# Reshaping a nanobody against a bacterial BRCT protein

The target, from a BRCT domain-containing protein of Clostridium thailandense: MRDGSKIKRNYEVDKEKREEDKARLELAKENIIENILENKSIVFTGDTLKSRVEMSELAIKYGGIVKSSVSKKTDILVVGENPGGKLSKAQELGIEILSEDEFLKLINRS

The starting nanobody: QVQLVESGGGLVQAGDSLTLSCAASGRTSSSPAMGWFRQHPGKEREFVASILWIAGITYYADSVKGRFTISRDDVKNMVYLQMNSLKPEDTAVYYCAAGIIVLGGFRESDVDYWGQGTQVTVSS

This is the structural model for those sequences.
């Protein structure tokens, strides 16, 4: 079956990736480029061209707060391909919905 | 409850400009998009322009691109439609609308609240 050393090695790679992503996002909080998003709460869903950490970093660098779940406190849902239940919940709650391209345009002010 | 009240309609000459206003009272986050539709005599309502409240992203029907500009004032809770280079074909009842845009256009079926409408008449 599966080699136990492969499973352990994949866990350690995944842990290192998560720790690197955490550090990247923490650094973004110290390097705000411009406060375009004005502390708005941003949630991402679906498959985007940029990775989730890249999208989250951009949101943070432009003054946004990234959350993992849609709630009535959510300001913007950014939707990639094949979005799941977050899209339906955002529609139910009246959350503003943007595509990946629309989000990138918003923070690029063009 | 959201109430939408349009103003600024009237009779103008071709080539003139006109600004429509929409006052939204009781506005909540449940209707993140606002915009304008218009209805020509004997025809169905058609989309004109819309704006996302938070992001400020705008959308326009092809027939009005370059001539009409939608904007918002979140302090006054107002949406505006600046109509330049008006043509007789722009003659219609204009309706303010609030609802939800999902990835692109603002469809009539996406509208949760309508205003009463304001007449714009453009004479040649």

The site centered on a target strand, E96 to S99, with neighboring I76. Around it lay loop residues K40, D75, G94 and I95 and helix residues L87, Q91, E102, L106 and R109.

All structures and binding outcomes here were computed, not measured. Numbering is sequential along each chain, rather than by an antibody scheme. Substitutions are always in the binder, and each mutant was compared with the parent, the best design up to that point.

## 1. P32->M + I100->N

P32 in CDR1 rested on target G94, I95 and E96, and I100 in CDR3 on Q91. Together, the substitutions produced a large loss in predicted binding. No reliable pose emerged, perhaps because a rigid proline and a nonpolar contact disappeared at once.

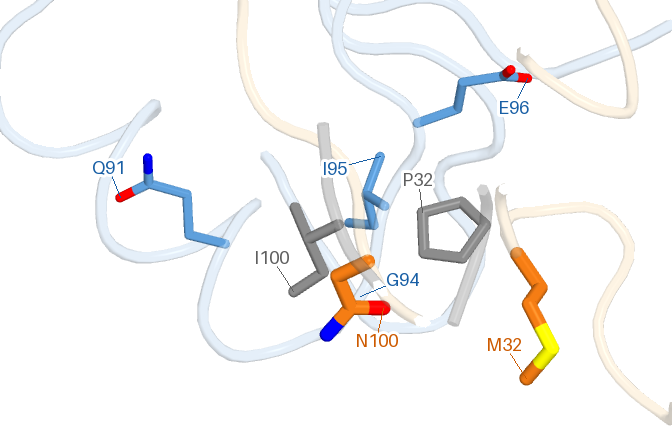
P32->M + I100->N near target Q91 and G94 to E96, with old side chains gray, new ones orange and target residues blue. Here and below, any dashes link polar atoms that lie close in one sampled model; the description keeps to bonds found in a majority of the models.

## 2. A55->Y + I100->N

A55 in CDR2 hydrogen-bonded to target E96 through its backbone and touched L98 and L106, while I100 met Q91. This variant was a far weaker predicted binder than the parent. Its pose was uncertain, and tyrosine may be too big for alanine's place.

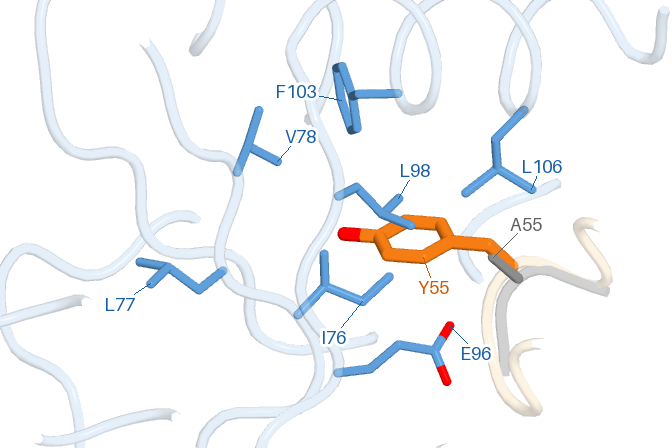
A55->Y, laid onto the parent's pose, near target E96, L98 and L106.

## 3. A55->I + I101->P

A55 sat against target L98 and L106, while I101 in CDR3 only grazed I97. With these substitutions, the modelled grip was much worse. No dependable pose formed. Branching at 55 might crowd the leucines, or proline might distort CDR3.

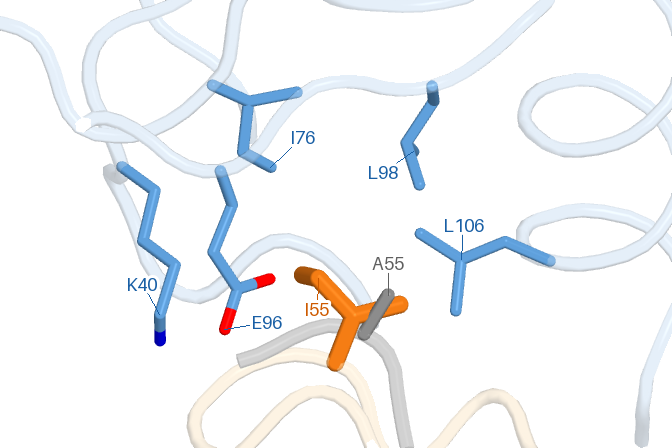
A55->I near target E96, L98 and L106.

## 4. S30->D + P32->I

In CDR1, S30 brushed target L93 and G94, and P32 lay against G94 to E96. The computed verdict was a large loss. The binder found no convincing placement, which again suggested a need for proline, though the added charge could have contributed.

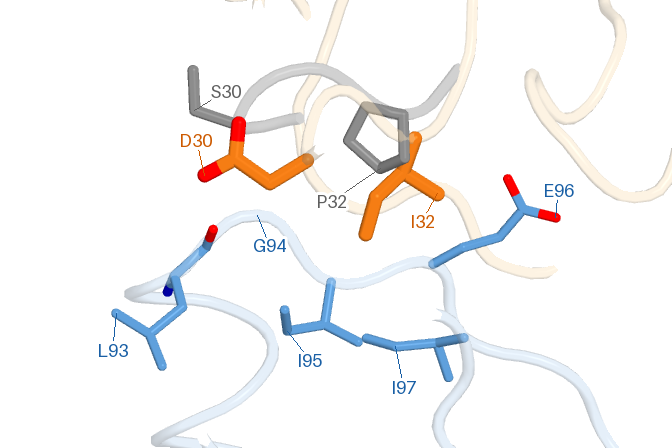
S30->D + P32->I, laid onto the parent's pose, near target L93 to I97.

## 5. S29->G + G105->R

S29 in CDR1 skimmed target L93 to I95, and G105 in CDR3 had no lasting contact. The pair tightened predicted binding, and this mutant became the parent. Neither new residue steadily touched the target, and binder L103 lost its contact with S99, so the contacts did not explain the gain.

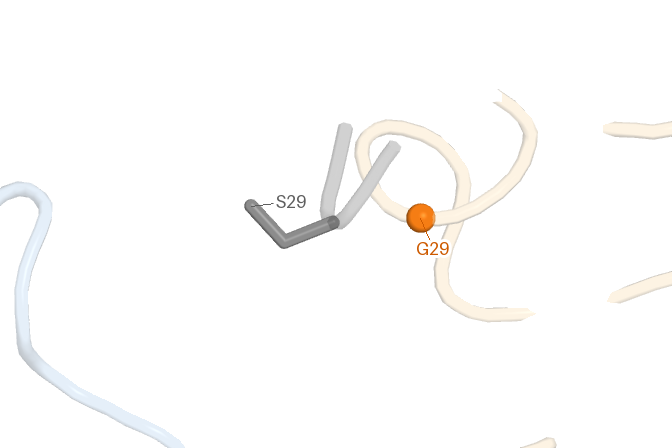
S29->G, with no target residue close enough to be drawn.

## 6. P32->Y + I100->Y

P32 leaned on target G94 to E96, and I100 on Q91 and I97. Introducing two tyrosines produced a steep drop in expected binding. No trustworthy pose remained, possibly because the rings overfilled this stretch of the interface.

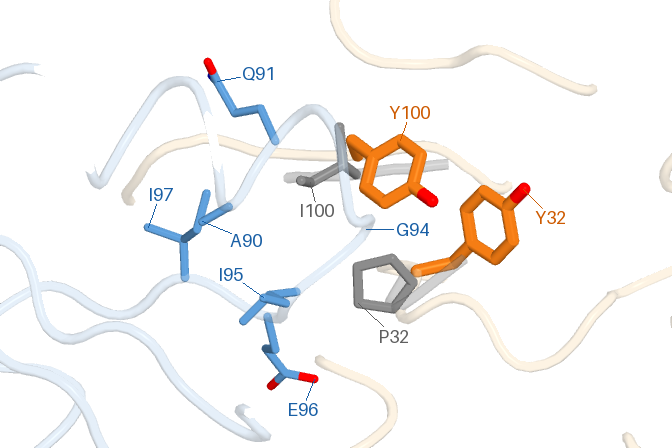
P32->Y + I100->Y near target Q91 and G94 to I97.

## 7. S30->G + V102->A

S30 grazed target G94, and V102 in CDR3 rested on Q91. The variant was a weaker predicted binder than the parent. Both light and close contacts persisted at these positions, but binder P32 lost touch with I95. A floppier CDR1 or a smaller nonpolar surface at 102 could have been responsible.

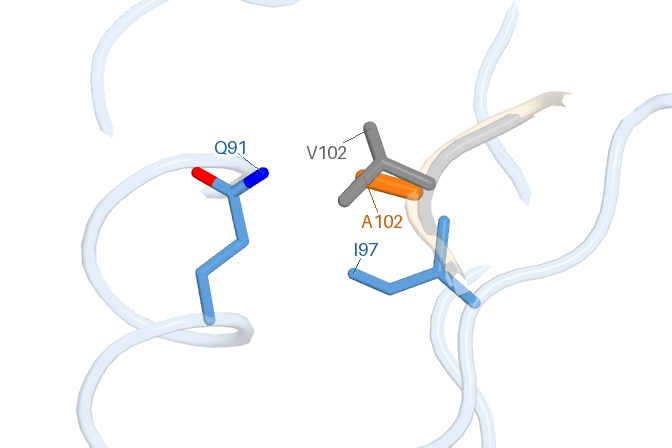
V102->A near target Q91 and I97.

## 8. I57->L + I101->W

I57 in CDR2 lay against target E102, and I101 brushed I97. With this pair, the binder was predicted to grip far worse. L57 reached target L98, E102 and L106, and W101 hydrogen-bonded to E102. However, binder P32, L52 and I54 lost contacts with I95, E96 and D75, respectively, suggesting that the new interactions displaced the central ones.

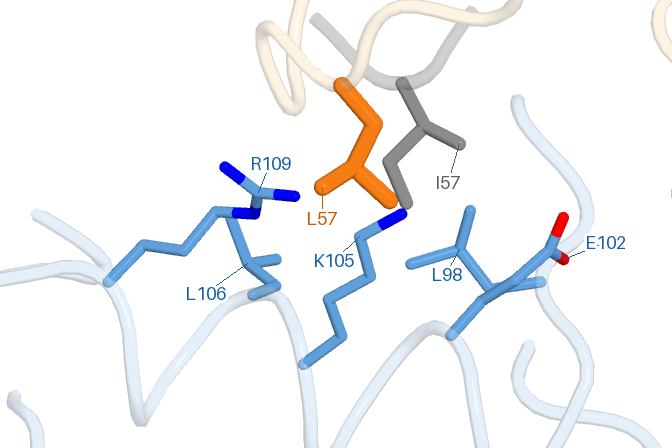
I57->L near target L98, E102 and L106.

## 9. I54->Y + A55->H

I54 in CDR2 nestled against target K40, D75, I76 and E96, and both it and A55 hydrogen-bonded to E96 through their backbones. The calculation returned a heavy loss. No reliable pose was found, and two rings may have kept those backbones from approaching E96.

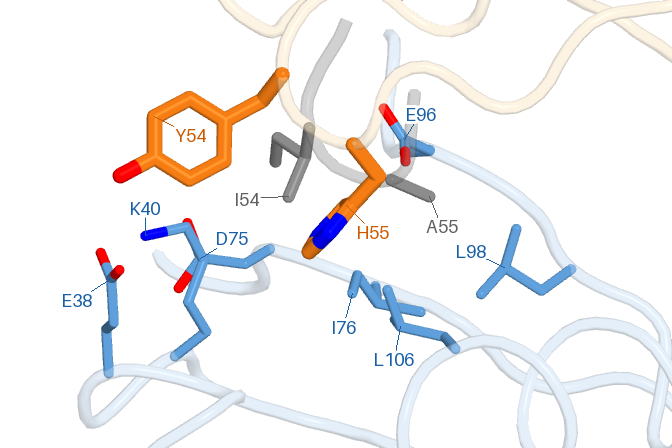
I54->Y + A55->H, laid onto the parent's pose, near target K40, I76, E96 and L98.

## 10. P32->G + I57->V

P32 covered target G94 to E96, and I57 touched E102. Built into the parent, these smaller residues greatly loosened modelled binding and left the pose uncertain. Large replacements at 32 had fared similarly, hinting that proline's shape or stiffness mattered.

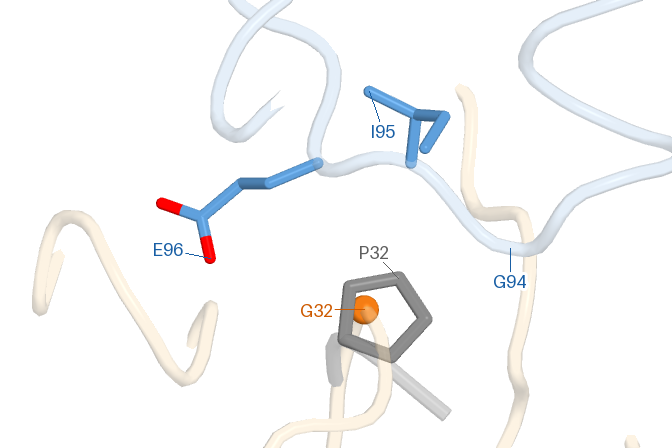
P32->G, laid onto the parent's pose, near target G94, I95 and E96.

## 11. S30->R + W53->V

S30 skimmed target G94, and W53 in CDR2 made a backbone hydrogen bond to E96. The substitutions produced a gain in predicted binding, and both were carried forward. R30 hydrogen-bonded to the backbone of target K72, while V53 kept the E96 bond, which needs no aromatic ring. Arginine's reach may have helped, although either change could have supplied the gain.

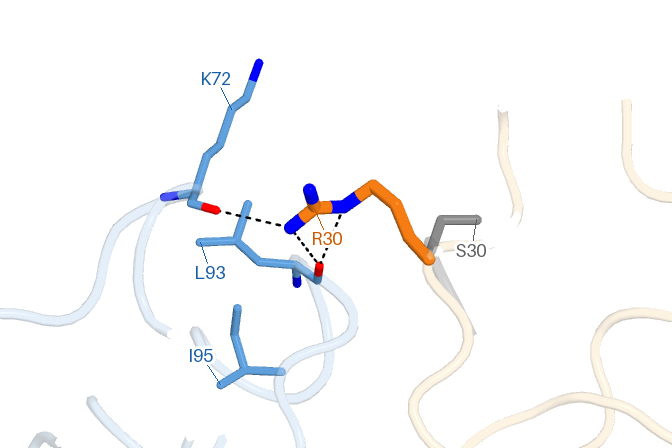
S30->R near target K72, L93 and I95.

## 12. G56->Y + L103->Y

G56 in CDR2 had no steady contact, and L103 in CDR3 touched target S99. Set against the parent, this variant was computed to be a weaker binder. Y56 found no partner, while Y103 lay against target V79 and L87. Glycine may have suited the CDR2 turn better, or the shifted CDR3 contact may have been a poor trade.

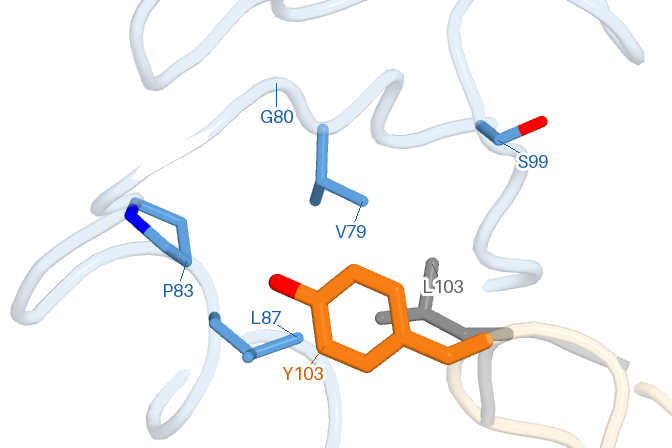
L103->Y near target V79, L87 and S99.

## 13. R30->S + G56->E

R30 hydrogen-bonded to the backbone of target K72, and G56 had no regular partner. With these changes, the predicted grip was worse. S30 merely brushed G94, while E56 formed a salt bridge with target R109. That bridge apparently could not offset losing arginine, glycine or both.

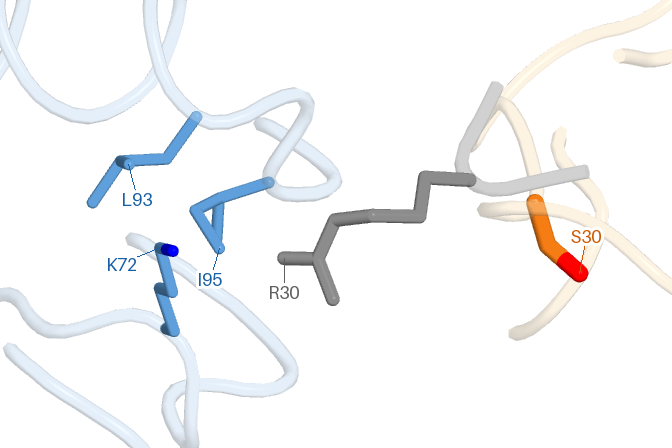
R30->S near target K72, L93 and I95.

## 14. L52->K + V53->L

L52 in CDR2 rested on target E96, and V53 bonded to it through the backbone. The computed verdict was a gain, making this the new parent. K52 kept the E96 contact, hydrogen-bonded to the I97 backbone and formed a salt bridge with target E102. L53 retained its bond, and binder V102 gained contacts with L87 and I97. Lysine's nonpolar stem and positive tip plausibly suited this acidic patch, though it was never tested alone.

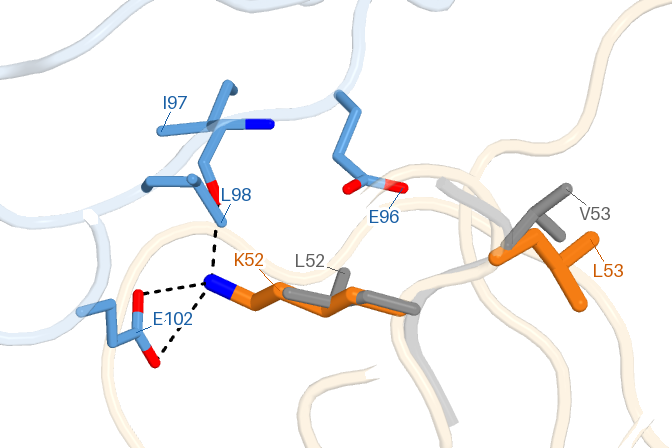
L52->K + V53->L near target E96, I97, L98 and E102.

## 15. I54->Y + V102->H

I54 touched target K40, D75, I76 and E96, and V102 touched L87, Q91 and I97. Engineered into the parent, the pair sharply loosened predicted binding. Y54 kept only its E96 interactions and H102 only L87, although binder K52 picked up L98. Both rings seemed to fit less well than the branched side chains they replaced.

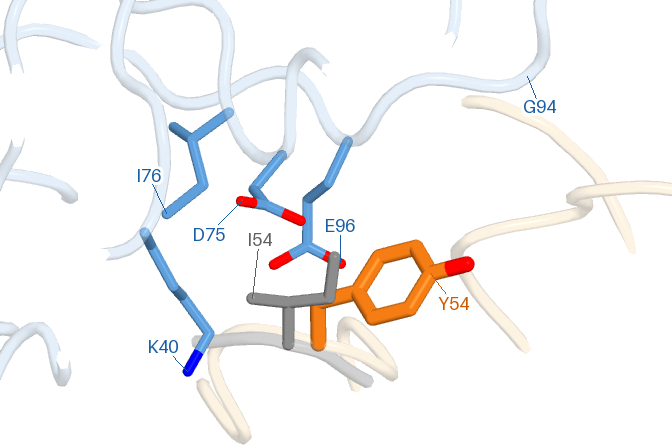
I54->Y near target K40, D75, I76 and E96.

## 16. I54->L + I101->L

I54 sat among target K40, D75, I76 and E96, while I101 grazed I97. Introducing two leucines produced a loss in expected binding. Both kept the same partners, so the contacts offered no explanation, though isoleucine's exact shape may have mattered.

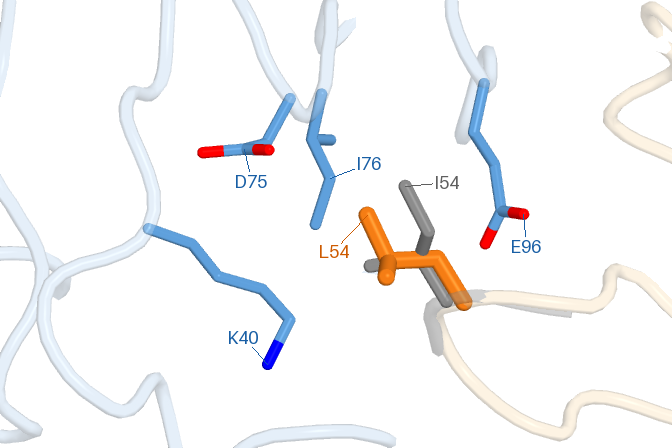
I54->L near target K40, D75, I76 and E96.

## 17. I54->Y + I100->T

I54 bridged target K40, D75, I76 and E96, and I100 leaned on Q91. This variant was a much weaker binder in the model. Y54 again held only E96, T100 just skimmed G94, I95 and I97, and binder V102 lost I97. The repeated loss of three partners suggested that tyrosine fitted poorly at 54.

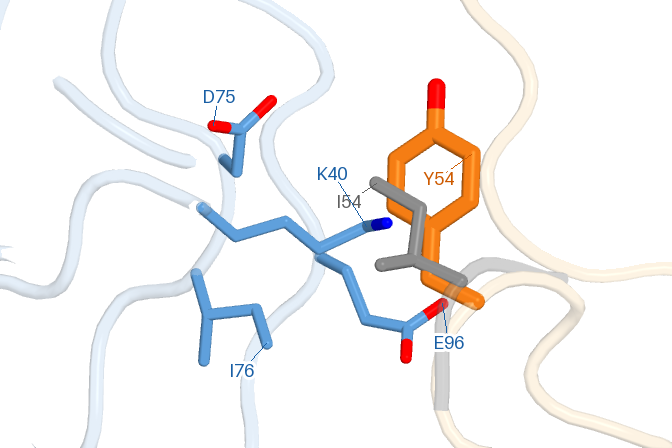
I54->Y near target K40, D75, I76 and E96.

## 18. K52->N + A55->Y

K52 engaged target E96, I97 and E102, while A55 met E96, L98 and L106. With these substitutions, the binder was predicted to grip far worse. No credible pose emerged. Short, neutral asparagine cannot form the salt bridge, and tyrosine probably crowded position 55.

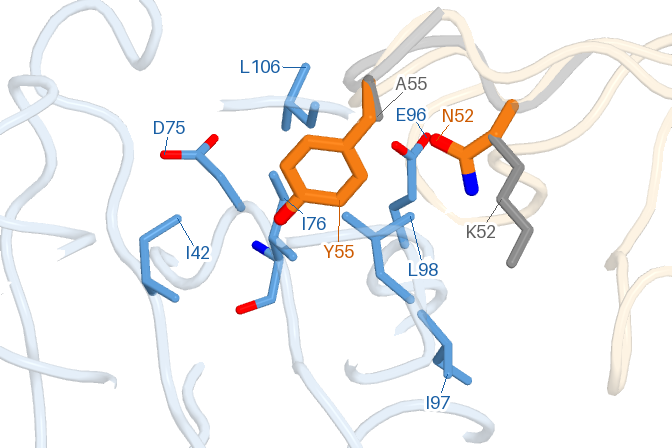
K52->N + A55->Y, laid onto the parent's pose, near target E96, I97, L98 and L106.

## What this target wants

Mutant 14 was the best overall, with a confidently modelled interface and far better predicted binding than the start. It carried S29->G + S30->R + L52->K + W53->L + G105->R.

The final sequence: QVQLVESGGGLVQAGDSLTLSCAASGRTGRSPAMGWFRQHPGKEREFVASIKLIAGITYYADSVKGRFTISRDDVKNMVYLQMNSLKPEDTAVYYCAAGIIVLGRFRESDVDYWGQGTQVTVSS

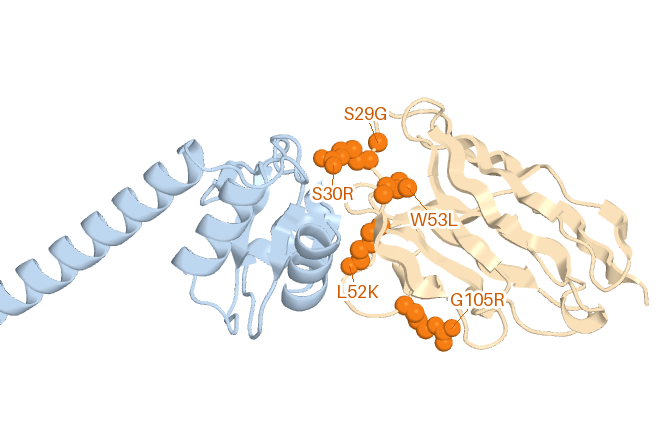
The final complex, with the target pale blue, the binder pale orange and side chains that differ from the start as orange spheres.

The predictions favored CDR2 as the anchor, with the backbones of binder residues 53 to 55 bonded to target E96. They favored lysine at 52 reaching target E102, isoleucine at 54 against K40, D75 and I76, and a small alanine at 55 beside L98 and L106. Position 53 accepted several nonpolar side chains. Binder I57 lay against target L98 and E102, and Y59 hydrogen-bonded to E102.

On the flanks, the models favored proline at 32 over target G94 to E96, and branched nonpolar residues at 100 and 102 near Q91. Arginine at 30 may have helped, though its K72 bond was not among the final contacts.

Every substitution came paired with another, so these preferences remain inferences. The predictions argued against replacing binder P32 or G56, enlarging A55, putting tyrosine at 54, and adding peripheral contacts at the expense of those around target E96.